The target is a bacterial protein of the DUF899 family.

Target sequence: MKPTKIVAKDEWLTARQALLAEEKAFTKTRDALSAKRQQLPWVQIEKDYRFQSDDGEIGFGDLFGDNDQLLIYHFMYGPDWKEGCPSCSFWADNFNGTDVHLRAAGVALAAISNTSIKMINAYKSRMGWSFPWVSSMGGEFNRDFDVSFSEQEIERGEKVYNFGTLGFPSTEGPGISVFAKDDNGKVYHTYSTYARGLDMLNGAYHMIDLTPKGRASEKEHGNMHWLKRRDQYGG

Starting sequence of the 82-residue minibinder: MKKVFSARVGPLVVVVSKEGDRYRVSLFDEENPDVSGMFFMEYLYPEMERVLPHAVRFSYPGISLERLREILREARERLEAQ

A model of the two together, with the target as the first chain:
């Protein structure tokens, strides 16, 4: 690795402080966007979505546990896939272990996938993850949230991902969806994000972005070209 | 070294590499980071050739399915030739 420029500490500090001013401006912009997300209107969930869990069939409201806010990770895992998606596995590694803190802050976390609960449980055990993860297979949930697609829809160019801005080239796609429950137990959809909107959930990439090389190799070799599932790096 | 195939078609750069018996595809558009962040997928070759061109044409309707399939076939040939 070759340095681009080597300077005395005082010169470095001057350059670093100039960048700090820009970082502070970005913090203000980020906080303003967070406020806008919190002001989005809500849409009532009227369908009786059902999921398979370790303990059998559960309803949508059960995913909240004792909390009135729910964050769902749409984890790509199709019914005939042998393993979960490697990219989604990378994301899950970044939020595994955060669920205890989220619950303390009044937020339930769960993953949902369009595959059998048996396959989910086996993969979850293999990866060592502790967050709740349930199956939507056989129901409408994944399609209603634009994260599962038929092969015919893909081939016709009809499937719409990321609010109509992208076609997705797989039968499963990733996302985050957020829900609230009112005092009467009614459930509302409040927020979803897809595509690059998921970047803010990947702590490892944020750490990489602080390093001198950042993601520079990915332009030449492809996005996440270095990535394997957590148990596959050592061969 | 890990071999990589890259080709430009209009504003889009298609980058393909091989991971075991699967192909990883990344798409880059210098003016559209949403496209760049979306198109990392692994496929067996027949699946890649069948589905990826349709997804690309959703965002880039001016790029023909046949041209996209030609690029993927060339990528396969180069990456399999070692």
């Amino acid at each position: 690795m070759k340095p681009t420029k080597i300077v005395a500490k005082d010169e470095w500090l001057t350059a670093r402080q100039a960048l700090l001013a820009e970082e502070k401006a970005f913090t203000k912009t980020r906080d303003a966007l967070s406020a806008k997300r919190q002001q989005l209107p809500w849409v009532q969930i009227e369908k009786d979505y059902r999921f398979q869990s370790d303990d059998g069939e559960i309803g949508f409201g059960d995913l909240f546990g004792d909390n009135d806010q729910l964050l769902i990770y749409h984890f790509m895992y199709g019914p005939d896939w042998k393993e979960g998606c490697p990219s989604c596995s990378f994301w899950a590694d970044n939020f595994n272990g955060t669920d205890v803190h989220l619950r303390a802050a009044g937020v339930a976390l769960a993953a949902i996938s369009n595959t059998s609960i048996k396959m989910i449980n086996a993969y979850k055990s293999r990866m060592g993850w502790s967050f709740p993860w349930v199956s939507s297979m056989g129901g409408e949930f994944n399609r209603d949230f634009d994260v599962s697609f038929s092969e015919q829809e893909i081939e016709r160019g009809e499937k719409v991902y990321n609010f109509g801005t992208l076609g997705f080239p797989s039968t499963e796609g990733p996302g985050i969806s957020v829900f609230a429950k009112d005092d009467n137990g009614k459930v509302y959809h409040t927020y979803s994000t897809y595509a690059r909107g998921l970047d803010m959930l990947n702590g490892a990439y944020h750490m990489i972005d602080l390093t001198p090389k950042g993601r520079a190799s990915e332009k030449e070799h492809g996005n996440m070209h270095w990535l394997k599932r957590r148990d596959q790096y050592g061969g | 070294m890990k071999k990589v195939f890259s080709a430009r078609v209009g504003p889009l750069v298609v980058v393909v590499s091989k991971e075991g018996d699967r192909y990883r595809v990344s798409l880059f558009d210098e003016e559209n980071p949403d496209v760049s962040g979306m198109f990392f997928m692994e496929y067996l070759y027949p699946e890649m050739e069948r589905v990826l061109p349709h997804a690309v044409r959703f965002s880039y309707p001016g790029i023909s399915l046949e041209r996209l399939r030609e690029i993927l076939r060339e990528a396969r040939e180069r990456l399999e030739a070692q």

All structures and binding effects described here are computed predictions, and confirming them would take experiments.

Trial 1 applies V25→L + S36→A to binder strand 3 and helix 1, where neither residue has a steady target contact. Predicted affinity is lower than for the starting design, which remains the running best. The variant cannot be placed reliably on the target, and the contacts do not explain why.

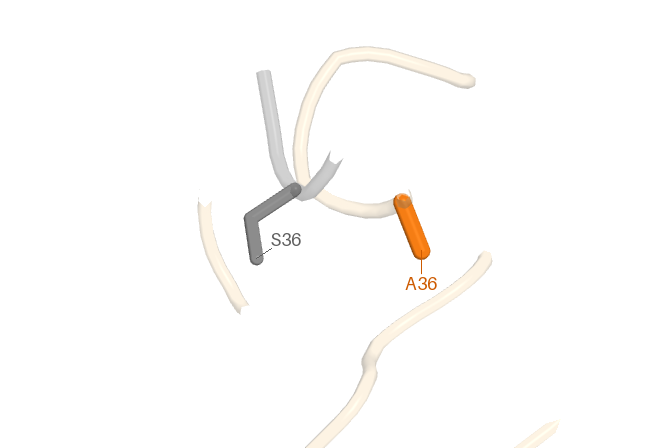
S36→A, with the old side chain gray and the new one orange; target residues, blue in close-ups, are too distant to appear here. The close-ups each come from a single predicted structure, whose polar contacts are dashed; the text goes by what most predictions agree on, which may be fewer bonds.

Trial 2, F40→W, enlarges a strand 4 residue that rests against target M224. Predicted affinity is lower. The tryptophan keeps that contact, reaches target P86, S87 and N223, and hydrogen-bonds to the N223 backbone. The added contacts do not account for the loss, though the larger ring may fit awkwardly.

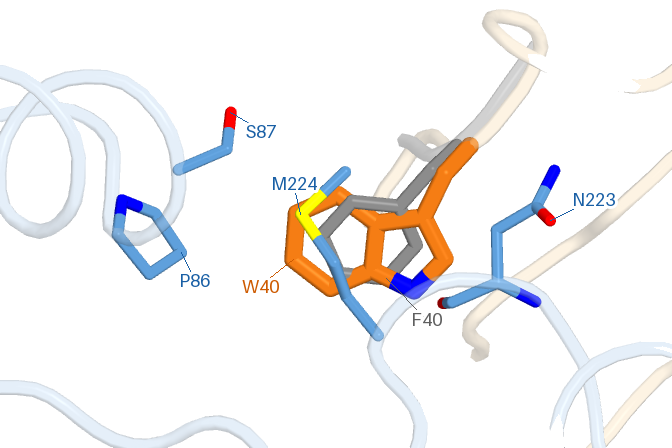
F40→W with target P86, S87, N223 and M224.

Trial 3 makes P33→D + G37→Q in helix 1, where P33 hydrogen-bonds through its backbone to target R196 and G37 only grazes that arginine. Predicted affinity is about the same, and the pair is not kept. Q37 now lies against R196 while D33 hardly reaches it. Among other shifts, binder E42 gains a salt bridge to target R229 and binder R50 loses one to target E155, so gains and losses may cancel.

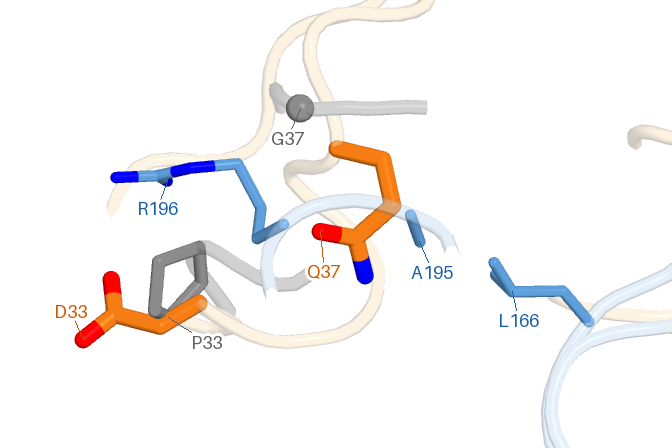
P33→D + G37→Q with target L166, A195 and R196.

In trial 4, E42→K reverses the charge of a strand 4 residue in slight contact with target P86. The result is lower predicted affinity. K42 has no steady partner and the binder shifts, gaining a salt bridge from its E19 to target R229 but losing some packing against target H221, G222 and N223. A positive charge may be poorly suited to a position within reach of R229.

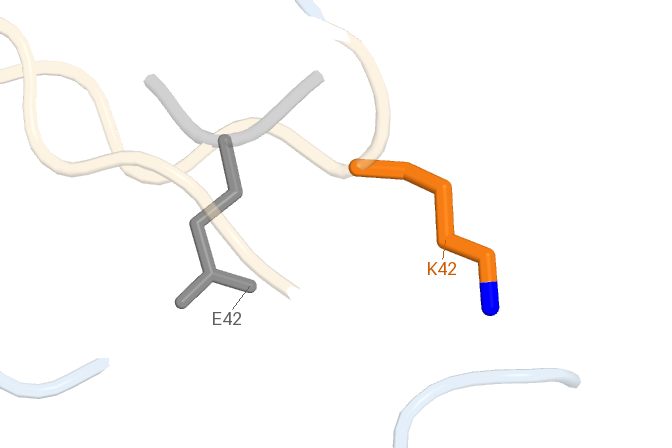
E42→K, with the old binder laid onto the new pose and no target residue near enough to draw.

Trial 5, A55→E, replaces a helix 2 alanine that sits against target P169. Predicted affinity is far lower, and no dependable binding arrangement emerges. The likely reason is that a long, charged side chain can neither fit nor stay hydrated where a methyl group meets the proline ring.

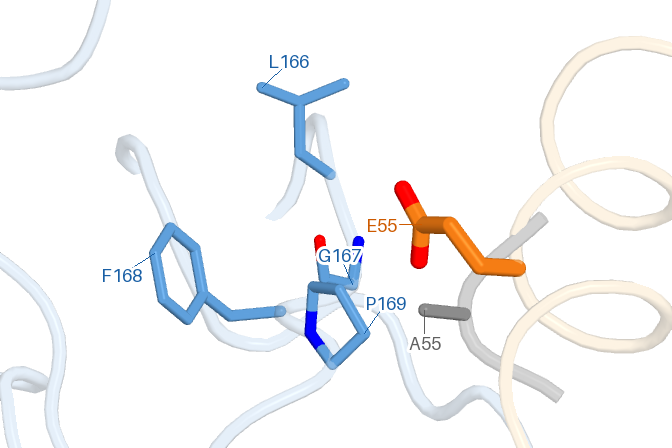
A55→E with target L166, G167, F168 and P169.

Trial 6, P33→I + M38→Q, alters the proline whose backbone bonds to target R196 and a loop methionine that contacts target A195. Predicted affinity is lower, with the binder's placement uncertain. Since P33 is replaced without net cost in trial 3, losing the nonpolar methionine is a plausible cause, but neither change is tested alone.

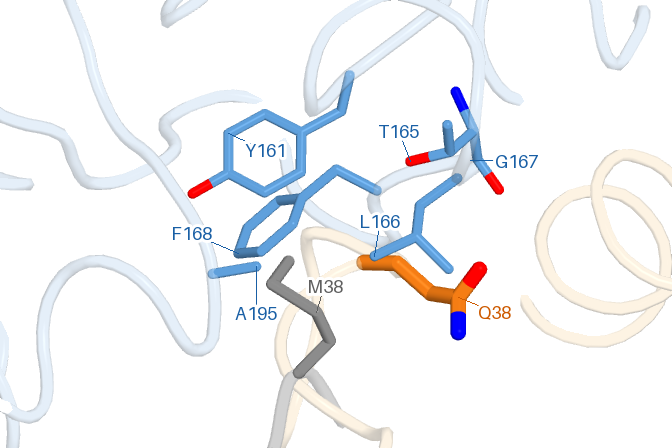
M38→Q, with the variant laid onto the earlier design's pose, beside target Y161, T165, L166, G167, F168 and A195.

Trial 7, D34→G, removes a helix 1 side chain that only brushes target L166. The variant has lower predicted affinity and no well-defined position on the target. So faint a contact explains little; glycine's flexibility may instead loosen the helix.

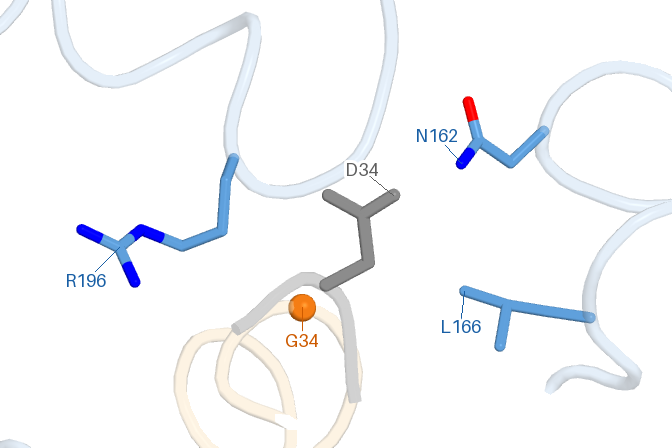
D34→G with target N162, L166 and R196.

Trial 8 combines S59→A + I71→L. S59, in helix 2, lightly touches target T165 and L166, while I71, in helix 3, has no steady target contact. Predicted affinity is lower, and the modelled complex is too uncertain to assign contacts. Either loss of the serine hydroxyl or altered packing within the binder could be responsible.

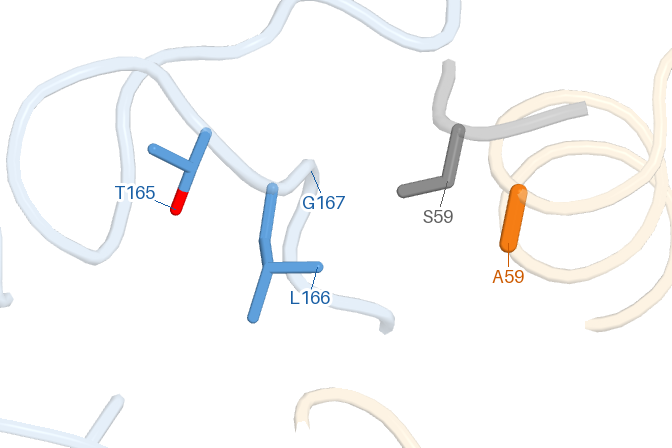
S59→A with target T165, L166 and G167.

Trial 9 introduces K2→S + V51→L. K2, near the binder's N-terminus, grazes target H225, and V51, in helix 2, leans on target I154. Predicted affinity is far higher, and this variant replaces the starting design as the running best. S2 has no steady contact, whereas L51 reaches both I154 and E151 of the target. Binder A55 also gains contact with target F168, while binder R50 loses its salt bridge to target E155. The longer leucine probably fills the space against the target helix better, and it favors a helical backbone more than valine does, although its effect is not isolated from that of S2.

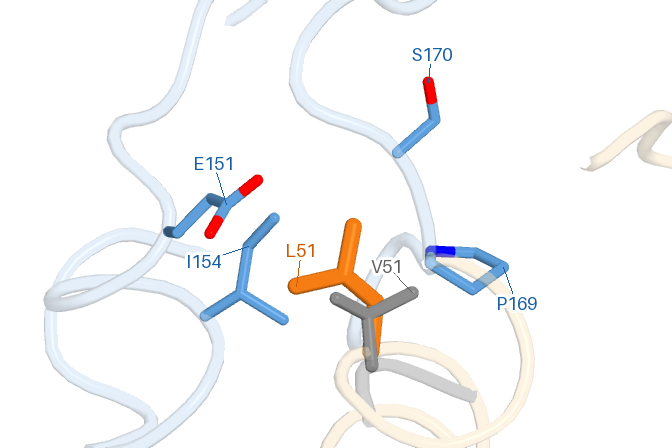
V51→L with target E151, I154, P169 and S170.

Trial 10 adds H54→R + E66→A to this design. H54, in helix 2, lies against target I154 and E155 and hydrogen-bonds to the E155 backbone; E66, in helix 3, has no steady target partner. Predicted affinity is lower than for the running best. R54 still touches E155 but loses I154 and the hydrogen bond, while A66 stays off the interface. Those losses may outweigh gains elsewhere, including a hydrogen bond from binder S59 to the backbone of target G167.

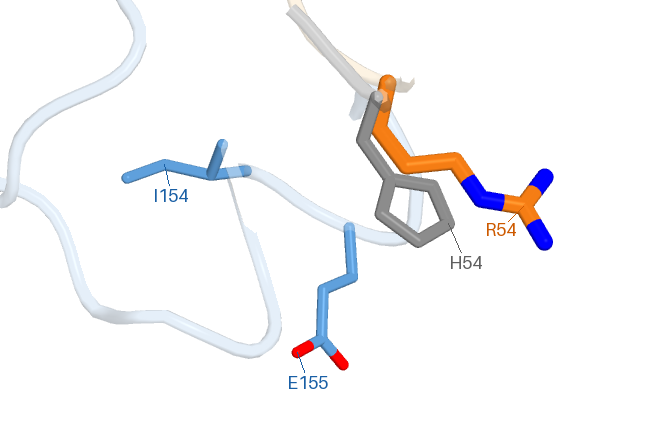
H54→R with target I154 and E155.

Trial 11, R78→E, reverses a charge in helix 3 at a position with no lasting target contact. Predicted affinity is essentially unchanged, and the running best stands. The glutamate also finds no partner, which likely explains the tolerance.

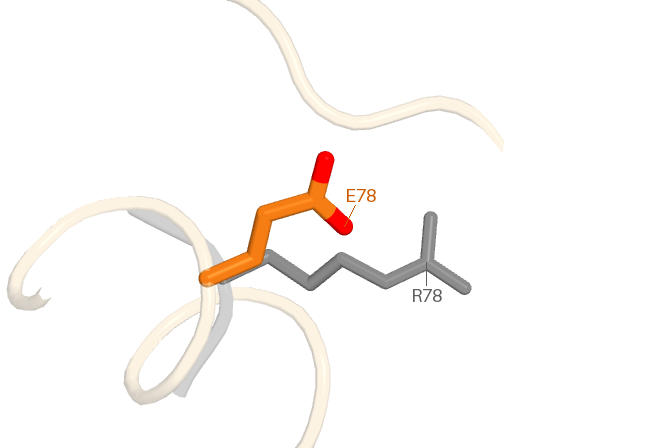
R78→E, with no target residue close enough to show.

Trial 12 tests S36→T + H54→R. In the running best, the S36 backbone hydrogen-bonds to target N223, and H54 engages target I154 and E155. Predicted affinity comes out lower. T36 preserves its backbone bond, but R54 again gives up I154 and the hydrogen bond to E155. Although arginine is not tested alone, the repeated pattern suggests that histidine's compact ring suits this site better than a long positive side chain, even beside a glutamate.

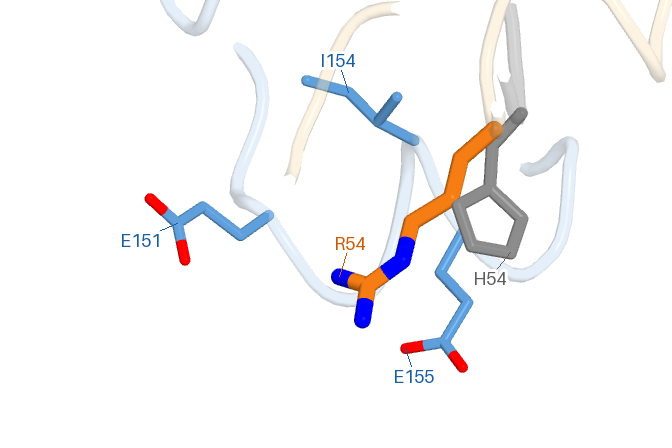
H54→R with target E151, I154 and E155.

In trial 13, E19→W places a large aromatic group in strand 2, where glutamate just reaches target K228. Predicted affinity stays about level, so the change is not carried forward. W19 settles against target H225 and K228, while binder F40 trades target M224 for P169 and binder M41 trades target F168 and P169 for W81. This rearrangement may offset the new packing.

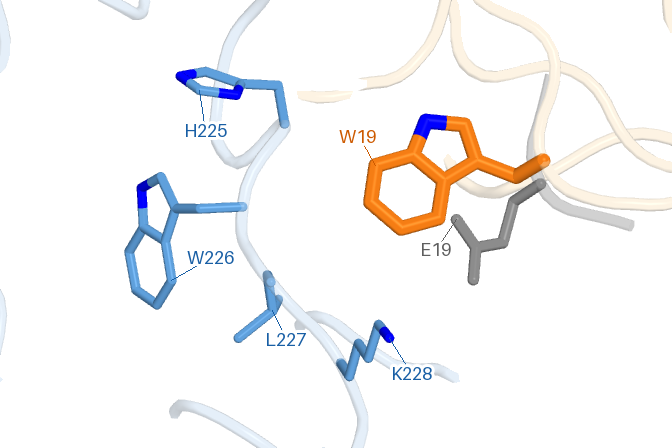
E19→W with target H225, W226, L227 and K228.

Trial 14, E31→Q, neutralizes a binder loop residue with no steady target contact. There is no appreciable difference in predicted affinity, and E31 is retained. Glutamine likewise stays clear of the target, suggesting that this charge matters little.

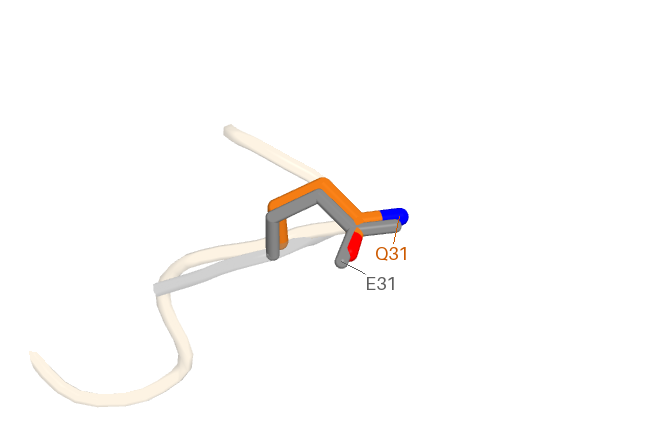
E31→Q, with no target residue within drawing distance.

Trial 15, S59→N, lengthens the polar helix 2 side chain that skims target T165, L166 and G167. Predicted affinity is higher, making this the running best. N59 hydrogen-bonds to the G167 backbone, which its amide probably reaches more readily than serine's hydroxyl; the alanine of trial 8 has no such group. Other shifts may contribute too. Binder E42 gains a salt bridge to target R229 while approaching the like-charged target E83, and binder F39 meets target F168, though binder V4 and F28 lose some packing.

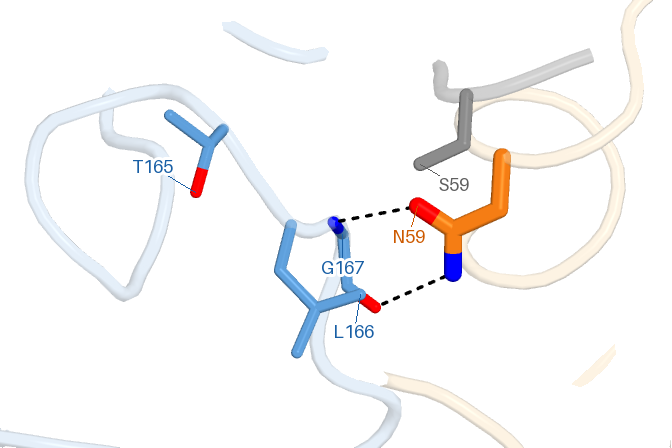
S59→N with target T165, L166 and G167.

The best design overall carries K2→S + V51→L + S59→N. Its predicted affinity is far higher than that of the starting design, and its interface is modelled with confidence.

Final sequence: MSKVFSARVGPLVVVVSKEGDRYRVSLFDEENPDVSGMFFMEYLYPEMERLLPHAVRFNYPGISLERLREILREARERLEAQ

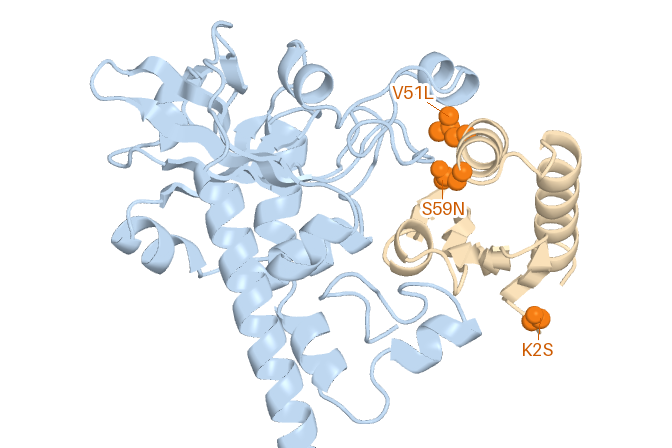
The whole final complex, with the target pale blue, the binder pale orange and the side chains that differ from the start as orange spheres.

For this target, the predictions favor a closely fitted binder helix 2: a leucine-sized nonpolar side chain at 51 against target E151 and I154, histidine at 54 against target I154 and E155, a small residue at 55 against target G167 to P169, and asparagine at 59 to bond with the target G167 backbone. Binder R50 adds a salt bridge to target E151, and nonpolar binder residues 38 to 41, 52 and 58 cover a surface that includes target L166, F168, P169, A195 and M224. Binder S26 and the backbones of residues 27, 35, 36 and 39 hydrogen-bond to target N223. Most of these supporting positions are not varied individually. The predictions argue most strongly against glutamate at binder position 55, and also against tryptophan at 40, lysine at 42, glycine at 34 and probably arginine at 54. Charge changes at the non-contacting positions 31 and 78 make little difference, and modest extensions at existing contacts fare better than added aromatic bulk.